Designing a minibinder for an adhesin GIN domain

How does a binder grip a surface with few large side chains to hold? This site, on a bacterial putative auto-transporter adhesin head GIN domain-containing protein, is rich in glycine, serine and threonine. Its loops expose polar backbone beside a few hydrophobic and basic side chains.

Target sequence: MRKFLLACMATAMAASSLFAAEPIDNSVRKYEIAVNDFTALKVVEGVTVEYRASADSAGFARFTTTPEMASLLMFSNNKQTLEIQLSTDGINHTGLPLVTVYSRFLTKVENSGDSLVRVATVEPTPSFRARLIGNGQISIRNIDTNYLDASLETGNGVMAISGSAAKAKYSLIGTGSIQAEEVTAVDVKCSMLGTGYVQCAPTAELTVSGASSGKVYYKGSPKIKNRSIGVKVLAIEENQPD

Starting binder: MEKRFKNYDEFIEFLEERKDYLEKNKFKIVVSVFDDGQIEIFLISEKGKKYLLKLFEEGGEIILKIDELP

The two are predicted to dock like this:
Amino acid sequence: MRKFLLACMATAMAASSLFAAEPIDNSVRKYEIAVNDFTALKVVEGVTVEYRASADSAGFARFTTTPEMASLLMFSNNKQTLEIQLSTDGINHTGLPLVTVYSRFLTKVENSGDSLVRVATVEPTPSFRARLIGNGQISIRNIDTNYLDASLETGNGVMAISGSAAKAKYSLIGTGSIQAEEVTAVDVKCSMLGTGYVQCAPTAELTVSGASSGKVYYKGSPKIKNRSIGVKVLAIEENQPD
Amino acid sequence: MEKRFKNYDEFIEFLEERKDYLEKNKFKIVVSVFDDGQIEIFLISEKGKKYLLKLFEEGGEIILKIDELP
């Protein structure tokens, strides 16, 4: 990578000998941290995290960054729950790396930070729980489960999910959104408290409960049971969230 | 008036049990969500009857305070 620079610097080496002190090494490095296998992922602060299902890499976290930035990341695994935090010096820091984590199976993801947690590949499971707290994001690709339980609890966060489920429950407390129009589910329940919106794709039944000024948008032609006070239930083809 | 619930689902059921009354009297609902996680639900009927519901979490439970406004 630096052969052209070394050739040019060799021509100028007489001047560079005046600076014999070695520079501080801030070079970017690849890190691999043994975190042990887990079935639940919890991200607490503003760290961007990607999860991948992998038998070969299960129990590892990987990221590429400087030693200074690496020192801000904290990993703990307790009872099959991997928790990712930032040191006090890392809170509100910019320039943190993408952290990729691997396990055999994932049944639960939680993000209470203000960054993205992305479930890029995931093995089928009997159930899956996703929990977003605050203003961050969760993205889950190609879930395959019997029971999907996705909740956004307070704040203005965004949860985006694709895949399939037999039953899905979407709980929204606050002003954010659950964008699950790419999750085909037989029975969908939406529970809403606040002003946000849910998008979903029920094939048989859609039940909406809650007390909200918000909206539920649906694909398909389900049997609709709106038990809510104030929630509007609208077909996606004719209505779109602004 | 004050009530306690184990979770938000129990509160939602409590309010849904009163849906027929609210619809018959044409209550409008306005929900406000605050930065500290408190939720206020303002209910005003066609005839001007007003309720303010304050909802917040304390000790792992959901607390509801209901005031009828003048």

The binder has 70 residues, so every residue numbered above 70 belongs to the target, and all mutations are in the binder. Each step is compared with the baseline, the best design so far. All structures and binding outcomes here are computed, with no experiment behind them.

Step 1. Problem: Does V31I do anything to predicted binding at all? Solution: Not really, it's neutral. On binder strand 2, isoleucine rests against target G194 and S212 just as valine does, so the extra carbon finds no new partner. The baseline keeps V31.

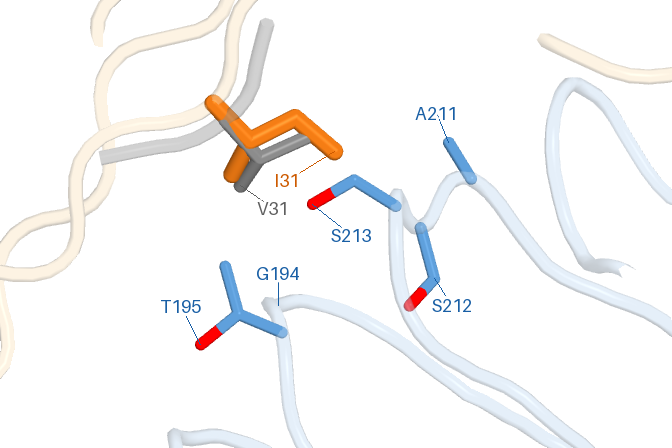
V31I near target G194 and S212, with the old side chain gray, the new one orange and target residues blue. The close-ups each come from a single predicted structure, whose polar contacts are dashed; the text goes by what most predictions agree on, which may be fewer bonds.

Step 2. Problem: Is E16D likely to strengthen binding? Solution: No, it is predicted to be neutral. The shorter acid on helix 1 keeps the salt bridge to target R227 but gives up packing on S209 and R227 and a hydrogen bond to the G210 backbone. New packing by binder I12 may compensate. E16 stays.

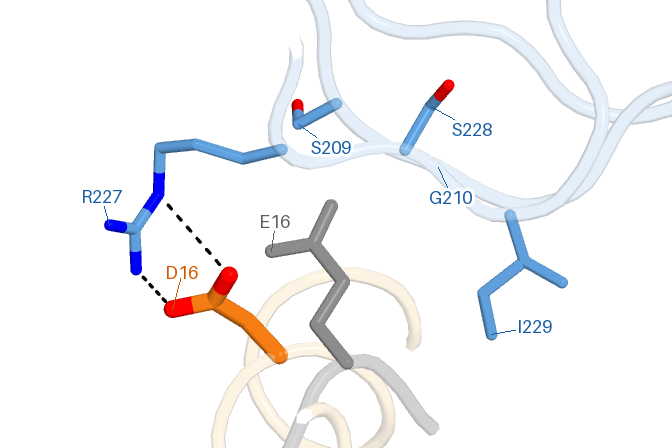
E16D beside target S209, G210 and R227.

Step 3. Problem: True or false: L15S strengthens binding to the target. Solution: False; modelled binding is essentially unchanged. Leucine on helix 1 leans on target I229, whereas serine only grazes it and A211. That hydrophobic contact seems dispensable here, and the baseline stands.

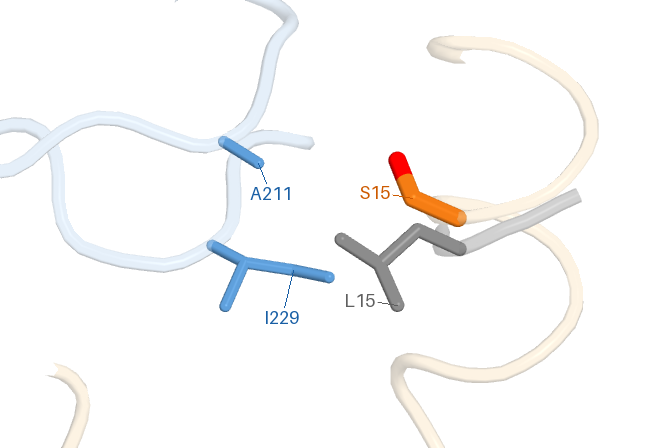
L15S beside target A211 and I229.

Step 4. Problem: Does V31T/V33T/I39W affect predicted binding? Solution: Yes, it weakens it. The strand 2 valines cover target G174, T175, G194 and S212, while I39 on strand 3 meets L193. The mutant cannot be placed reliably and is dropped. Added polarity, added bulk or both could be responsible.

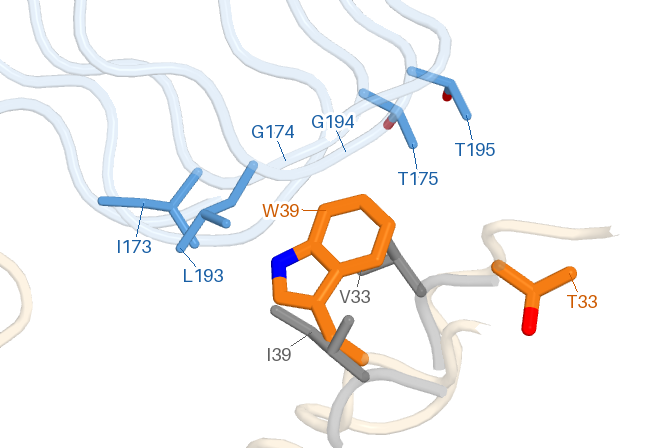
I39W and V33T near target G174, T175, L193 and G194.

Step 5. Problem: Is F11Y/K19I/I29W likely to strengthen binding? Solution: No, it is predicted to weaken it greatly. In the baseline, F11 touches target L193, K19 hydrogen-bonds to the N226 and S228 backbone, and I29 sits against A211 and I229. With no dependable model of the mutant complex, no single mutation can be blamed. None is kept.

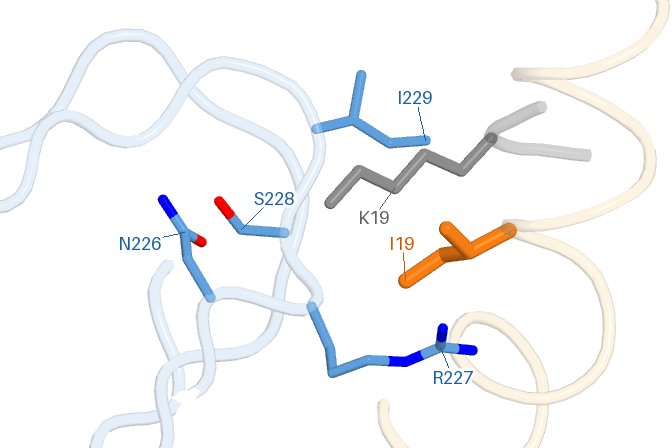
K19I beside target N226, R227, S228 and I229.

Step 6. Problem: True or false: V33T alone strengthens binding. Solution: False; computed binding is about the same. Threonine, similar in shape to valine, still touches target G174, though no longer T175 or G194. This suggests that V33T by itself does not explain step 4. V33 stays.

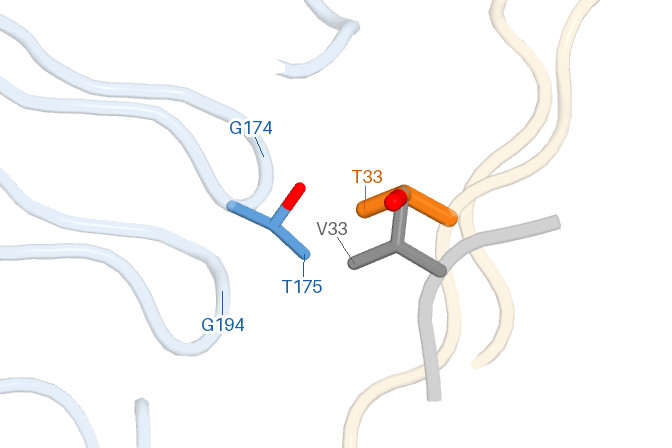
V33T beside target G174, T175 and G194.

Step 7. Problem: Does I41Y do anything to predicted binding? Solution: Yes, it strengthens it greatly. Isoleucine on strand 3 scarcely reaches target L193 and A211. Tyrosine lies against A211 and hydrogen-bonds to its backbone. A long ring tipped with a hydroxyl plausibly suits a loop whose small side chains leave the main chain accessible. I41Y joins the baseline.

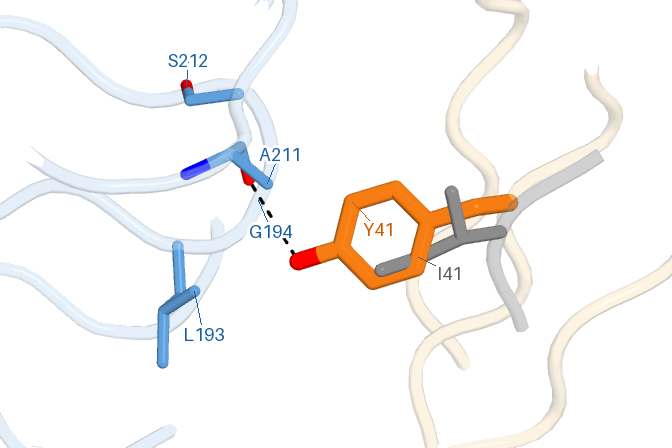
I41Y near target L193 and A211.

Step 8. Problem: Is Y41A likely to strengthen binding? Solution: No, much weaker binding is expected. Alanine has neither the ring nor the hydroxyl that engages target A211, and the binder's placement becomes uncertain. A methyl group probably leaves a gap here. Y41 stays.

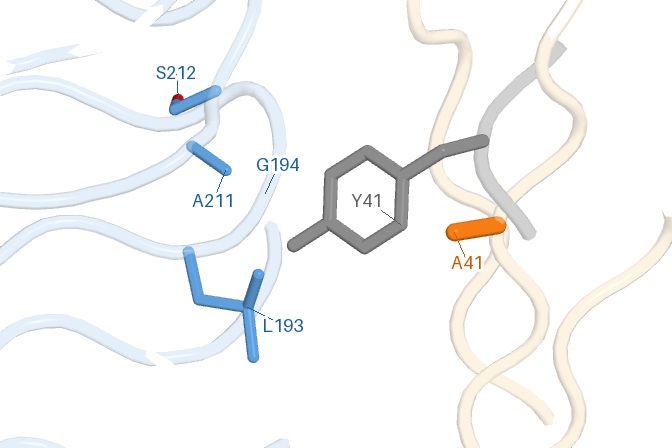
Y41A near target L193 and A211.

Step 9. Problem: True or false: D9H/K19Y strengthens binding. Solution: True, predicted binding improves. On helix 1, H9 loses the salt bridge to target K169. Y19 retains lysine's hydrogen bond to the N226 backbone and its packing on R227, but not its contacts with S228 and I229. Packing elsewhere is both gained and lost, so the contacts do not readily explain the improvement. Both mutations enter the baseline.

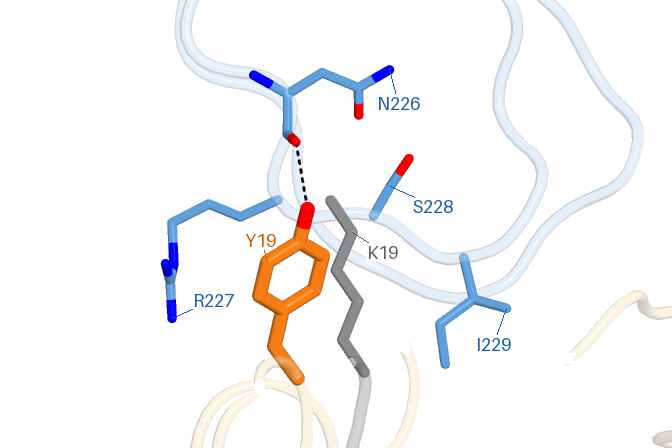
K19Y beside target N226, R227, S228 and I229.

Step 10. Problem: Does H9W/I12W change modelled binding at all? Solution: Yes, it weakens it sharply. On helix 1, position 9 goes from brushing target K169 to touching S171, and position 12 adds G210 to its L193 contact. However, the binder shifts, and its Y19 loses the hydrogen bond to N226. The two large rings may be more than this face can accommodate. Neither is kept.

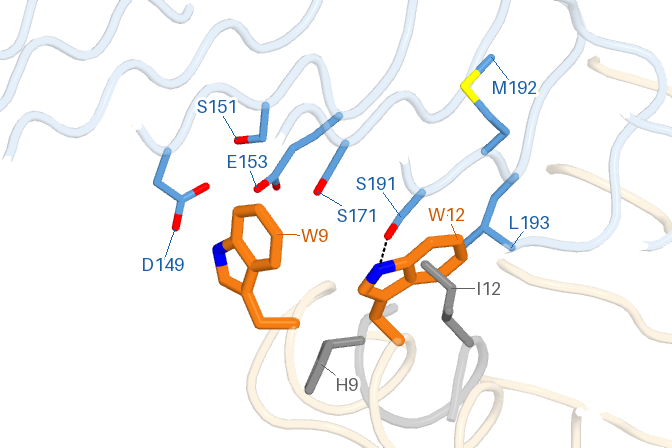
I12W and H9W near target S171, S191 and L193.

Step 11. Problem: Is Y41I likely to strengthen binding? Solution: No, the prediction is weaker binding. Restoring isoleucine removes the hydrogen bond and close packing with target A211, leaving only glancing contact. This agrees with step 7: hydrophobic character alone appears not to replace tyrosine's reach and hydroxyl. The baseline keeps Y41.

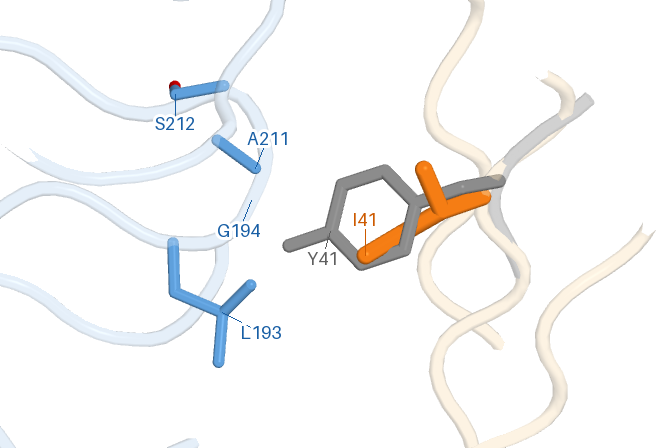
Y41I near target L193 and A211.

Step 12. Problem: True or false: H9D/E16D/E57K strengthens binding. Solution: True, computed binding improves. D9 restores the salt bridge to target K169. D16 trades glutamate's S209 contacts for a salt bridge and a backbone hydrogen bond with R227. Position 57 on strand 4, previously without a steady partner, now puts a positive charge near target R131, which is ordinarily unfavorable. The salt bridges may outweigh this, but E16D alone is neutral in step 2, and individual credit is unclear. All three are carried forward.

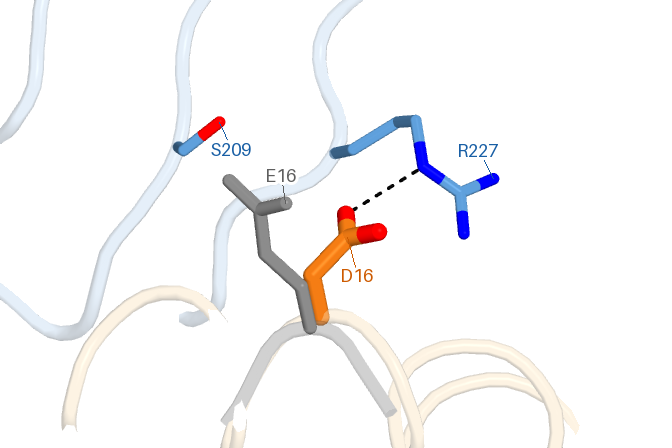
E16D beside target S209 and R227.

Step 13. Problem: Does I29S do anything to predicted binding? Solution: Yes, it weakens it. Isoleucine on strand 2 nestles against target S212, I229 and G230, while serine hardly reaches I229. Spanning these two loops probably takes a larger, nonpolar side chain. I29 stays.

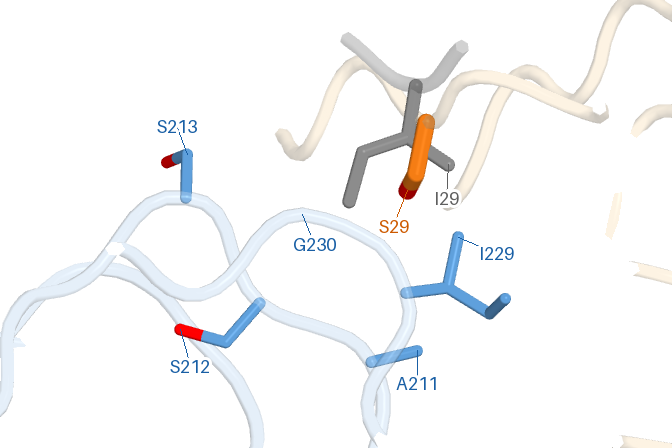
I29S near target S212, I229 and G230.

Step 14. Problem: Is F11Y/L15Y likely to strengthen binding? Solution: No, it is expected to weaken it. On helix 1, Y11 touches target L193 as phenylalanine does. Y15 swaps A211 for S209, keeps G210 and hydrogen-bonds to the R227 and I229 backbone. Meanwhile, binder D16 exchanges its R227 salt bridge for one with K189, and Y8 loses L193. The rearrangement may cost more than the new bonds return. The baseline stands.

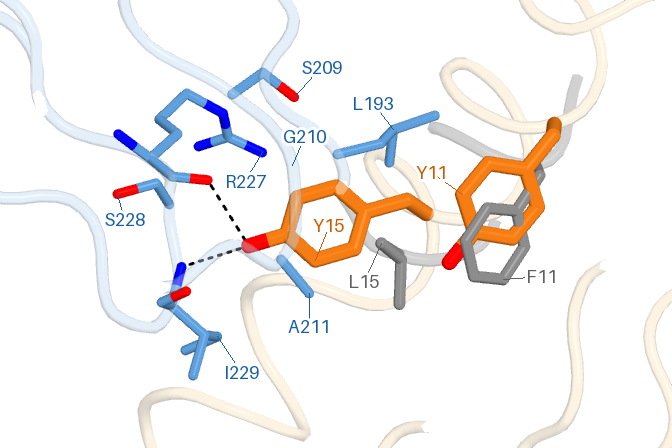
L15Y and F11Y near target L193, S209, G210, R227 and I229.

Step 15. Problem: True or false: Y19K strengthens binding. Solution: False; modelled binding gets far weaker. Lysine still lies along target R227 but loses the N226 hydrogen bond and S228 contact, and binder L15 and D16 lose contacts too. The rigid ring may steady this stretch of helix against the target, which suggests that K19Y drives the gain in step 9. Y19 stays.

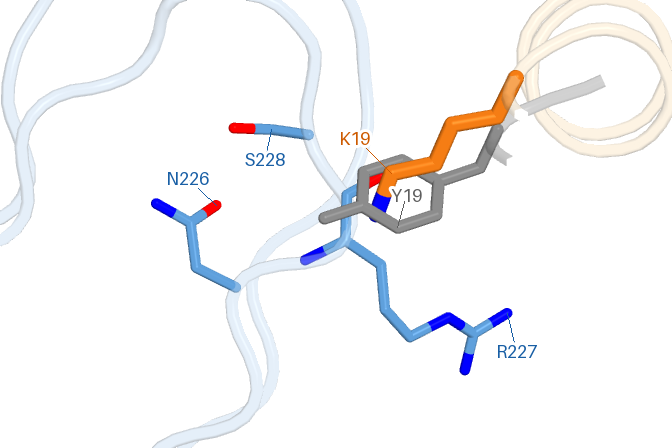
Y19K beside target N226, R227 and S228.

Step 16. Problem: Does F11I/L15D affect predicted binding? Solution: Yes, it weakens it severely. In the baseline, F11 meets target L193 and L15 covers G210 and A211; the mutant has no trustworthy placement. Since serine is tolerated at position 15 in step 3, burying a charge or removing the F11 ring seems a likelier cause than simply losing leucine. Neither mutation is kept.

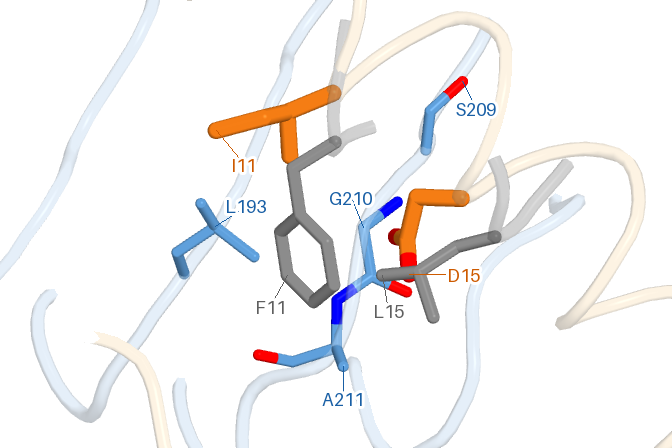
L15D and F11I, laid onto the baseline's pose, near target L193, G210 and A211.

The best design is the one from step 12, carrying E16D/K19Y/I41Y/E57K relative to the start. It is predicted to bind far better than the starting binder, with a confidently modelled interface.

Final binder: MEKRFKNYDEFIEFLDERYDYLEKNKFKIVVSVFDDGQIEYFLISEKGKKYLLKLFKEGGEIILKIDELP

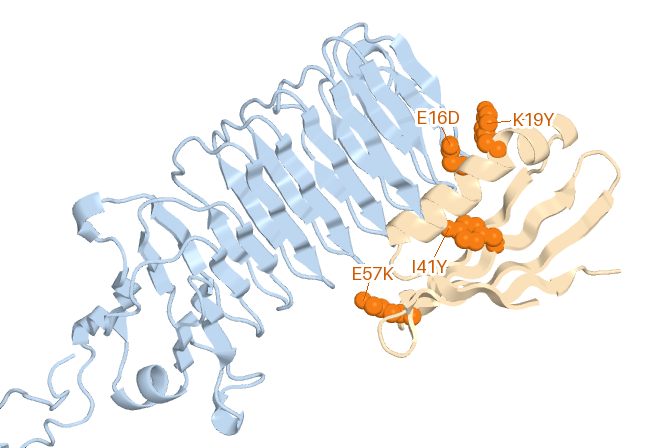
The final complex, with the target pale blue, the binder pale orange and side chains that differ from the start as orange spheres.

What does this target want? The predictions most clearly favor tyrosines at binder positions 41 and 19, where each packs against a loop and hydrogen-bonds to target backbone, at A211 and N226 respectively. Around them, the favored design has largely nonpolar packing: Y8, F11, I12 and I39 surround target L193, while L15, I29, V31 and V33 cover the loops. Acids at positions 9 and 16 pair with target K169 and R227, although their separate value is uncertain.

Single changes of modest bulk at positions 15, 31 and 33 are tolerated in the starting design. The predictions disfavor replacing either key tyrosine or shrinking I29 to serine. On the less direct evidence of combined mutations, they also disfavor crowding already packed positions with large rings, or placing an acid at position 15 while removing the ring at 11.